Student: The target is a DUF5675 family protein from Maridesulfovibrio: MKKLPPLDAFILRQPSTDQGTLGVLTIPEVNFKCFTIELPWLDNANGISCVPIGIYKLILRWSDHWKSYVYQFVRVPGRTAVQAHWGNVAGDKSKNFKSHSKGCVLLGSMVCQIWGQLAVGNSKNTFRKFLAATYGRDLLLEIREA

The starting antibody Fv, numbered sequentially along each chain, is: VH: QVQLQESGPGLVKPSETLSLTCTVSGFSSFFAEDHWVRQAPGKGLEWLGVIDKNGKTNYNTPFTSRLTISVDTSKNQFSLKLSSVTAADTAVYYCARDYMLAILHWGQGTLVTVSS VL: EIVLTQSPDFQSVTPKEKVTITCRASQSVEYYFHWYQQKPDQSPKLLIKVIEYLESGIPSRFSGSGSGTDFTLTINSLEAEDAATYYCQQSQSKPWTFGQGTKLEIK

Modelled complex:
């Protein structure tokens, strides 16, 4: 049975802040678009930083933790277990900001504030729409800065 | 769906400035960067430089003193100026647009001959 | 600057045979590596992006492989229309660079 080719996906990041790194995810073939938030850029430090700019393969994996399928980055230099899933905040914890991410990309339909902190909202519903749009296909994801 | 078309003089005298314009049409939903690539007759492809959406450029090392790439967003155009040309600058010049850091969209190319 | 060296420079091959073209980078280009085909009097055409991913409309007899510094374009069971010059290209760092090209003839 022939597997469908990967979907090309793009994240265009805004400059990092201590409260997170906002971006926009697009997948043109399936007309999907949403906001993202990632950790600040902190030199690719595991668990603390967003991943470097570049191109990544993501594959759909079942997560016992999330009780859901999530997208996993196949290879990130110096990192493990980087995923795309739902969550609202990705701030620098060393500066007393909250984070739902240890390096993962969090999806949402809006930019908002939660606990007075930069966030993406409607994240779980947005992630479900993202899964419906991708139909289990692998992603070839390019991350660029604005 | 993106289309690029080079235009400009096909003959340029030595020591003068080669000037080309690329007109871009069709829809693009992404922030691709725009490139110039050339190919001397019977030779390989040579990357000249790139311009991003903010007008920031990067030029191949041999051309840094002679090459200017610019954009005119009101006309959906970007351009090439190469000063002090010699016969070694005779080539087919391509404008192009990238996709996922590869050059997906190419113009048809225009031959520029440097001759007296 | 990253230099890409292709091998061979020229190759003449009987239809239906398998062809392998190699490209070696002077330093790692990670995944930022692409293949192009250029037929006579035509613009280059992107065949394969990011080492192995065929562009839409490219026949499945083309494939790409490799990692880091050593990359291979394979054409399985050549067709007459595959007569062209093939270029590798890296986008790991600027300036972007192309290999010198491999001219493929069908005999």
């Amino acid at each position: 049975m022939k597997k469908l080719p990967p979907l090309d996906a793009f994240i265009l990041r805004q400059p990092s802040t201590d409260q997170g790194t906002l971006g926009v995810l697009t997948i043109p073939e399936v007309n999907f678009k949403c906001f993202t938030i990632e950790l600040p850029w902190l030199d690719n430090a595991n668990g603390i930083s967003c991943v470097p700019i570049g191109i990544y393969k993501l594959i759909l994996r079942w997560s016992d933790h999330w009780k859901s399928y999530v997208y996993q980055f196949v290879r990130v230099p110096g990192r493990t277990a980087v995923q795309a899933h739902w969550g609202n905040v990705a701030g620098d914890k060393s500066k007393n900001f909250k984070s739902h991410s240890k390096g993962c990309v969090l999806l949402g339909s809006m930019v908002c504030q939660i606990w007075g902190q930069l966030a993406v909202g409607n994240s779980k519903n947005t992630f479900r729409k993202f899964l419906a749009a991708t139909y289990g296909r692998d992603l070839l994801l390019e991350i660029r800065e604005a | 769906q993106v289309q690029l078309q080079e235009s400009g003089p096909g003959l340029v005298k030595p020591s003068e400035t080669l000037s080309l314009t690329c007109t871009v049409s069709g829809f693009s939903s992404f922030f691709a960067e725009d490139h110039w690539v050339r190919q001397a007759p019977g030779k390989g492809l040579e990357w000249l430089g790139v311009i991003d959406k903010n007008g920031k450029t990067n030029y191949n090392t041999p051309f840094t003193s002679r090459l200017t790439i610019s954009v005119d967003t009101s006309k959906n155009q970007f351009s090439l100026k190469l000063s002090s040309v010699t016969a070694a600058d005779t080539a087919v010049y391509y404008c192009a647009r990238d996709y996922m850091l590869a050059i997906l969209h190419w113009g048809q190319g225009t031959l520029v001959t440097v001759s007296s | 600057e990253i230099v890409l060296t292709q091998s061979p420079d020229f190759q003449s091959v009987t239809p239906k045979e398998k062809v392998t073209i190699t490209c070696r980078a002077s330093q790692s280009v990670e995944y930022y590596f692409h293949w192009y085909q250029q037929k006579p009097d035509q613009s280059p055409k992107l065949l394969i992006k990011v080492i192995e991913y065929l562009e839409s409309g490219i026949p499945s007899r083309f494939s790409g492989s490799g990692s880091g510094t050593d990359f291979t374009l394979t054409i399985n069971s050549l067709e007459a229309e595959d007569a062209a010059t093939y270029y590798c290209q890296q986008s790991q760092s600027k300036p972007w660079t192309f290999g010198q090209g491999t001219k493929l003839e069908i005999k």

All structures and binding effects here are predicted by computation, not measured.

The first candidate is VL Tyr53Phe, at a tyrosine that rests against target Pro6 and Leu140. Is it affinity-enhancing, affinity-reducing or affinity-neutral in the predictions?

Tutor: Predicted to be affinity-reducing, so the starting design stays. The variant has no reliable pose. Phenylalanine keeps the ring, which suggests that the hydroxyl matters, though the contacts don't show why.

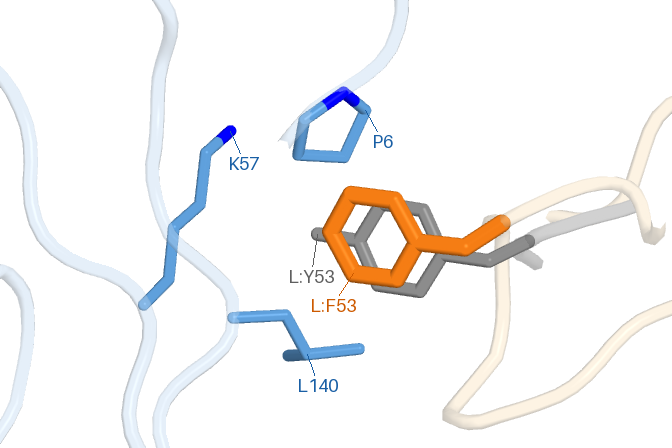
VL Tyr53Phe is shown near target Pro6, Lys57 and Leu140, with the old side chain gray, the new one orange and target residues blue. Each close-up shows one of several predicted models, with close polar atoms joined by dashes; the text goes by what most predictions agree on, which may be fewer bonds.

Student: VH Tyr99 lies against target Asp8 and Phe10 and hydrogen-bonds to that aspartate. VH Leu101 touches target Ile55, and VL Tyr31 touches target Arg75. What happens to predicted affinity with VH Tyr99Asn, VH Leu101Phe and VL Tyr31Ile?

Tutor: Predicted affinity falls sharply, and the edits are dropped. The complex cannot be modelled with confidence. Losing two contacting rings or crowding VH position 101 could be responsible, but their effects can't be separated.

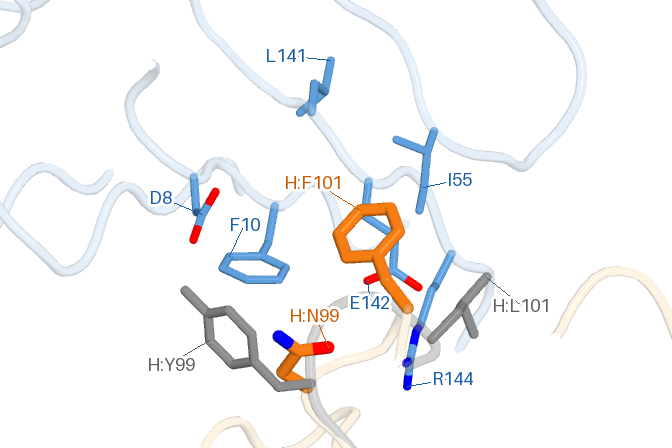
VH Leu101Phe and Tyr99Asn are shown with target Asp8, Phe10, Ile55 and Glu142.

Student: VH Met100 nestles among target Asp8, Phe10, Leu140 and Glu142. Would Met100Asn help or hurt?

Tutor: Hurt badly, by prediction, so methionine stays. No trustworthy pose emerges. Short, polar asparagine probably cannot fill the space that a flexible, hydrophobic chain occupies against these target strands.

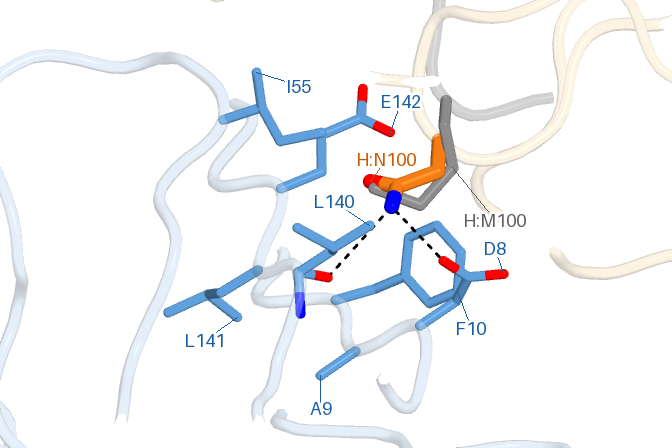
VH Met100Asn is shown among target Asp8, Phe10, Leu140 and Glu142.

Student: Would VH Leu101Ser, replacing the leucine against target Ile55, strengthen the modelled grip?

Tutor: Yes, predicted binding strengthens greatly, making this the best design so far. The serine hydrogen-bonds to target Glu142, and VL Tyr31 gains contact with target Ile55. A small hydroxyl-bearing residue seems better suited than a greasy one to sit beside that carboxylate.

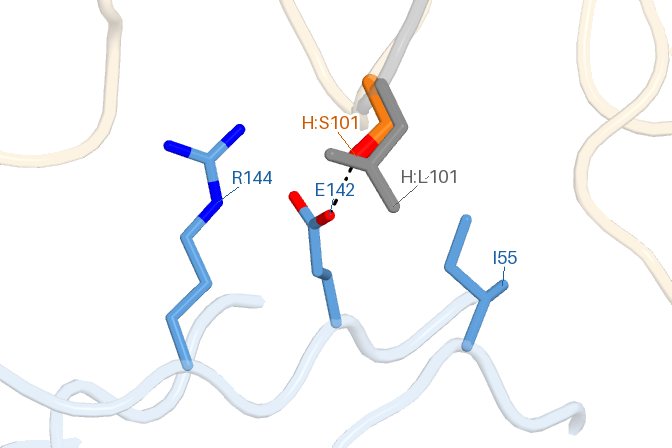
VH Leu101Ser is shown with target Ile55, Glu142 and Arg144.

Student: In that design, VL Tyr32 lies against target Gly54 and Ile55, hydrogen-bonding to the latter's backbone. How would you categorise VL Tyr32Ile?

Tutor: As affinity-reducing in the predictions, so tyrosine stays. Isoleucine still touches target Ile55 but loses the backbone bond, and VH Ser101 loses its bond to target Glu142. Those losses apparently outweigh new contacts, including a salt bridge from VH Glu33 to target Arg144.

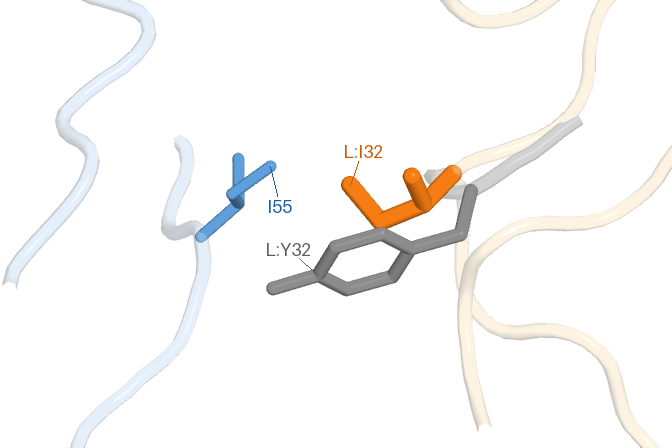
VL Tyr32Ile is shown beside target Ile55.

Student: VH Ser29 and VL Glu30 have no lasting target contact, while VH Phe31 touches target Phe10 and makes a backbone hydrogen bond with target Arg144. What happens with VH Ser29Glu, VH Phe31Asp and VL Glu30Arg?

Tutor: Predicted affinity rises, and all three carry forward. VH Glu29 makes a backbone hydrogen bond with target Thr26. VH Asp31 keeps the bond to target Arg144 and touches target Leu12, while VH Phe30 settles onto target Phe10. VL Arg30 finds no steady partner, but VL Tyr31 gains a bond to the backbone of target Ile55. The VH loop may sit better, though no single edit can take the credit.

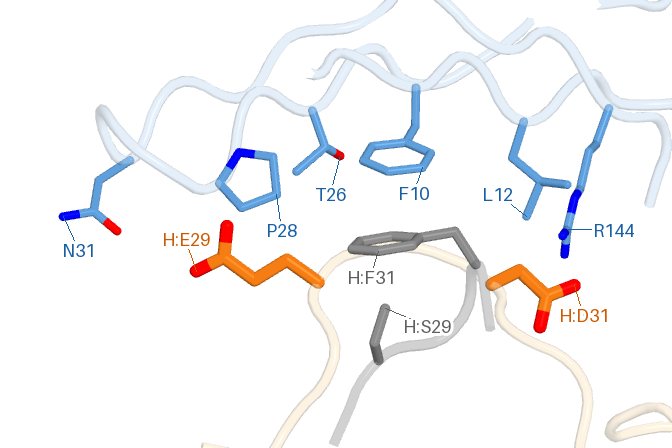
VH Phe31Asp and Ser29Glu are shown with target Phe10, Leu12, Thr26 and Arg144.

Student: VH Ala32 only grazes target Arg144. Would Ala32Val help or hurt?

Tutor: It is predicted to help, and this becomes the best design so far. Valine also just brushes that arginine, but VH Asp31 now lies against it and forms a salt bridge. The extra bulk may position the loop for that pairing, even though VH Asp98 comes near the similarly charged target Glu142.

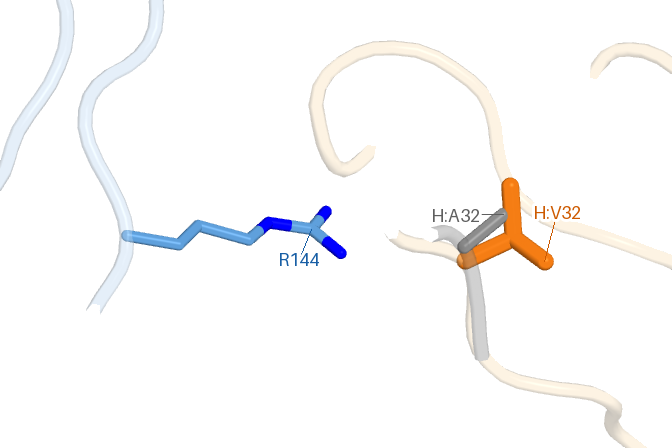
VH Ala32Val is shown beside target Arg144.

Student: VH Val32 skims target Arg144, VL Tyr32 touches target Ile55, and VL Tyr53 covers target Pro6 and Leu140. Would VH Val32Tyr, VL Tyr32Phe and VL Tyr53Leu tighten the predicted grip?

Tutor: No, the predicted grip weakens greatly, and none is kept. Without a dependable pose, the cause is uncertain. Crowding in the VH loop and the loss of either VL tyrosine are all plausible.

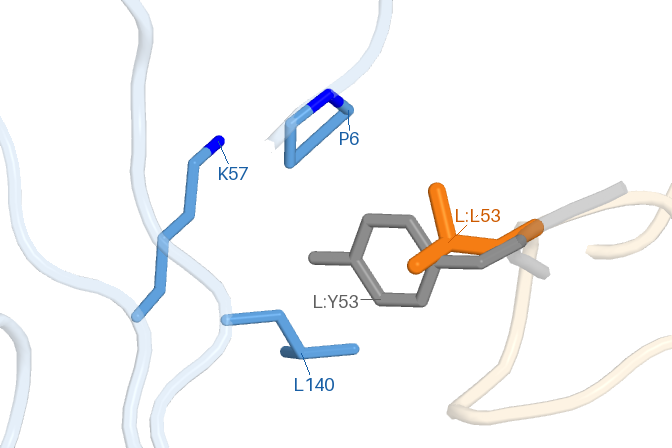
VL Tyr53Leu is shown with target Pro6, Lys57 and Leu140.

Student: VL Lys49, in the framework, forms a salt bridge with target Asp8. Which category fits Lys49Glu?

Tutor: Strongly affinity-reducing, as computed, so lysine stays. The variant's placement is uncertain, but reversing the charge probably turns attraction into repulsion, especially with VL Glu55 already near that aspartate.

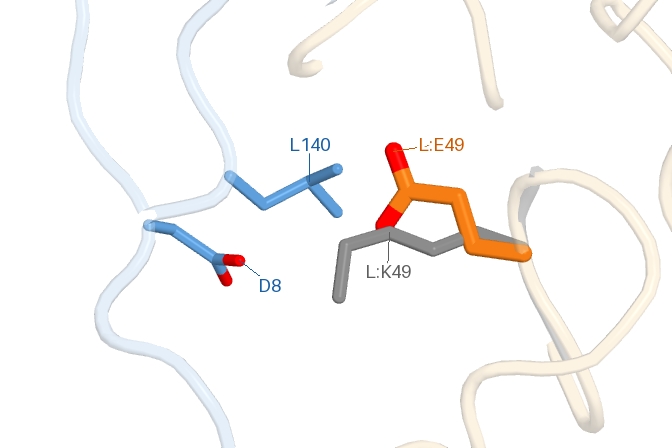
VL Lys49Glu is shown with target Asp8 and Leu140.

Student: VL Tyr31 touches target Ile55 and hydrogen-bonds to its backbone, VH Val32 grazes target Arg144, and VH Leu104 has no stable target contact. What happens with VH Val32Thr, VH Leu104Arg and VL Tyr31Gln?

Tutor: Predicted affinity holds steady, so the best design so far stands. VH Thr32, VH Arg104 and VL Gln31 only brush target Arg144, Asp8 and Ile55, respectively. VH Glu29 loses its bond to target Thr26, while VL Arg30 gains one to the backbone of target Ile53 and VL Val50 meets target Leu140. Gains and losses may cancel.

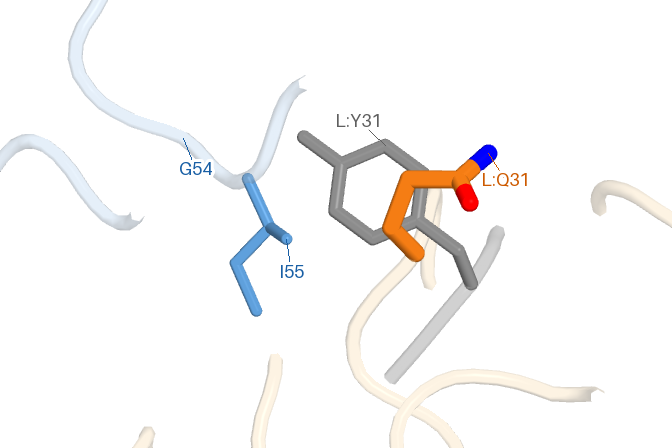
VL Tyr31Gln is shown with target Gly54 and Ile55.

Student: VH Glu29 has a backbone hydrogen bond with target Thr26. Would Glu29Pro help or hurt?

Tutor: Neither, really, in the predictions, and glutamate stays. Proline keeps the bond and rests against target Thr26 and Pro28. The backbone seems to matter more than the side chain here.

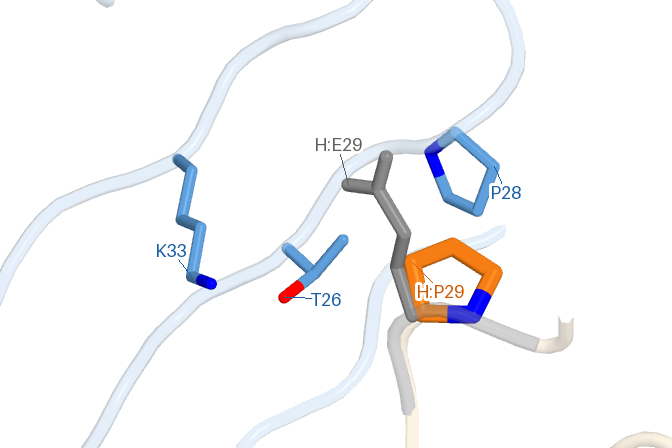
VH Glu29Pro is shown with target Thr26, Pro28 and Lys33.

Student: VH Ser101 now hydrogen-bonds to both target Glu142 and Arg144. Would Ser101Ile strengthen the modelled grip?

Tutor: No, predicted binding is far weaker, so serine stays. No convincing pose results. Isoleucine's side chain cannot make those bonds and probably pushes hydrophobic bulk against charged groups, consistent with leucine's poorer showing here.

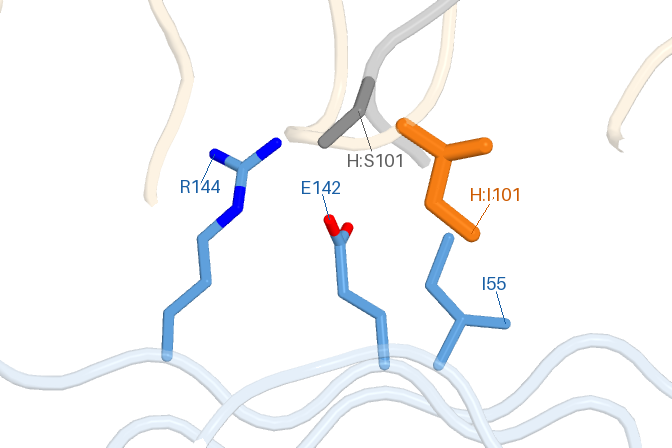
VH Ser101Ile is shown with target Ile55, Glu142 and Arg144.

Student: Returning to VH Glu29 and its backbone bond with target Thr26, how would you categorise Glu29Asp?

Tutor: Affinity-neutral by prediction, so it isn't adopted. Aspartate keeps the bond, touches target Thr26 and Lys33, and forms a salt bridge with that lysine. The contacts don't explain the lack of gain, though shedding water from two charges can cost as much as pairing them returns.

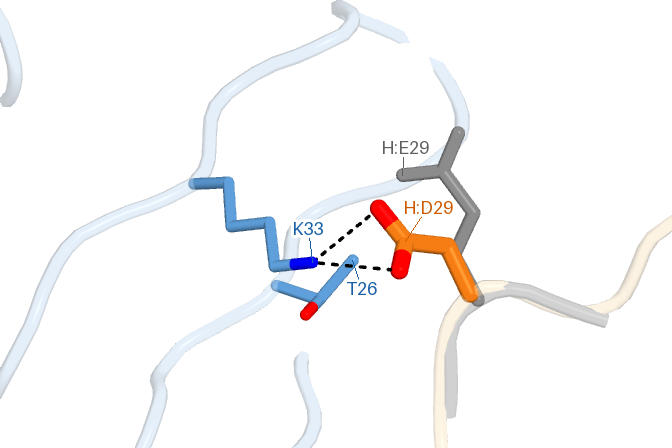
VH Glu29Asp is shown with target Thr26 and Lys33.

Student: Next to that glutamate, VH Phe30 rests on target Phe10 and Pro28. VH Asp31 touches target Leu12 and holds target Arg144 by a salt bridge and a backbone bond. What happens with VH Glu29Pro, Phe30Asp and Asp31His?

Tutor: Predicted affinity falls steeply, and the candidate is set aside. VH Pro29 has no steady contact, and VH Asp30 hardly reaches target Leu12. VH His31 touches target Phe10 and Leu12 and keeps the backbone bond, but the salt bridge goes, as does the bond from VH Ser101 to target Arg144. Since proline alone is tolerated, the other two edits, or the combination, are the likely cause.

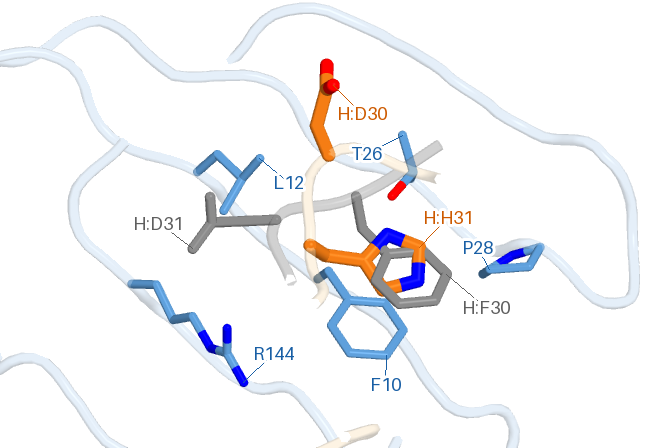
VH Asp31His and Phe30Asp are shown with target Phe10, Leu12, Pro28 and Arg144.

Student: VH Phe30 covers target Phe10 and Pro28, VH Val32 skims target Arg144, and VH Tyr99 touches target Phe10 and hydrogen-bonds to target Asp8. Would VH Phe30Trp, Val32Asp and Tyr99Leu strengthen the predicted grip?

Tutor: No, it is predicted to weaken greatly, so these edits are dropped. VH Trp30 spreads over target Phe10, Leu12, Thr26 and Arg144, making a backbone bond with the arginine, but VH Glu29 and Asp31 lose their backbone bonds. VH Leu99 retains only target Phe10, and VH Asp32 sits near target Glu142. Charge repulsion, lost hydrogen bonds and a shifted loop may all contribute.

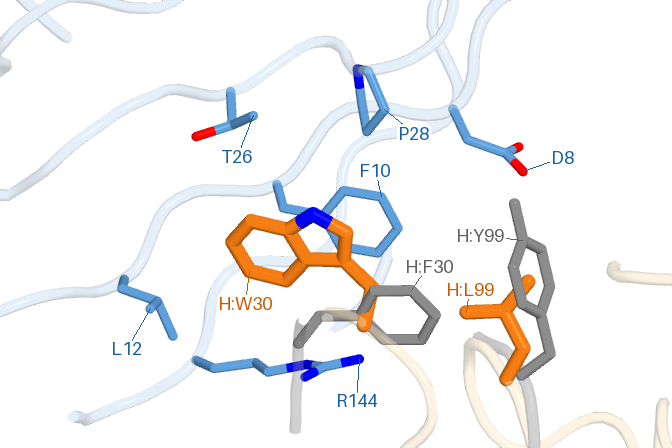
VH Phe30Trp and Tyr99Leu are shown with target Asp8, Phe10, Leu12, Thr26 and Arg144.

Student: Which design ranks best overall?

Tutor: The one with VH Ser29Glu, Phe31Asp, Ala32Val and Leu101Ser, plus VL Glu30Arg. It is predicted to bind far better than the start, with a confidently modelled interface.

Its sequence is: VH: QVQLQESGPGLVKPSETLSLTCTVSGFSEFDVEDHWVRQAPGKGLEWLGVIDKNGKTNYNTPFTSRLTISVDTSKNQFSLKLSSVTAADTAVYYCARDYMSAILHWGQGTLVTVSS VL: EIVLTQSPDFQSVTPKEKVTITCRASQSVRYYFHWYQQKPDQSPKLLIKVIEYLESGIPSRFSGSGSGTDFTLTINSLEAEDAATYYCQQSQSKPWTFGQGTKLEIK

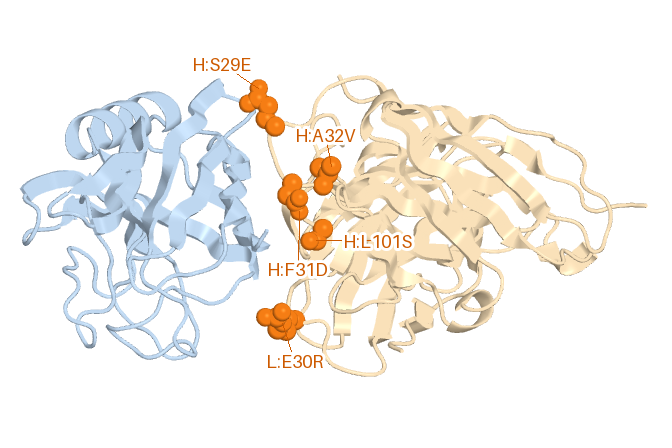
The whole complex is shown with the target pale blue, the binder pale orange and side chains that differ from the start as orange spheres.

Student: What does this target want from a binder?

Tutor: The predictions favor hydrophobic cover for target Phe10, Ile55 and Leu140, with polar partners for the charges beside them. Single edits give the clearest support to a small hydrogen-bonding serine at VH 101 beside target Glu142 and Arg144, a long hydrophobic methionine at VH 100, and a positive lysine at VL 49 facing target Asp8. They also favor tyrosines at VL 32 and 53, and valine over alanine at VH 32.

The aromatic VH Phe30 and Tyr99 on target Phe10, and the acidic VH Asp31 against target Arg144, look useful too, though that evidence comes from combined edits. VH 29 accepts glutamate, aspartate or proline. The predictions argue against hydrophobic bulk at VH 101, a short polar residue at VH 100, a negative charge at VL 49, and giving up the tyrosine at VL 32 or 53.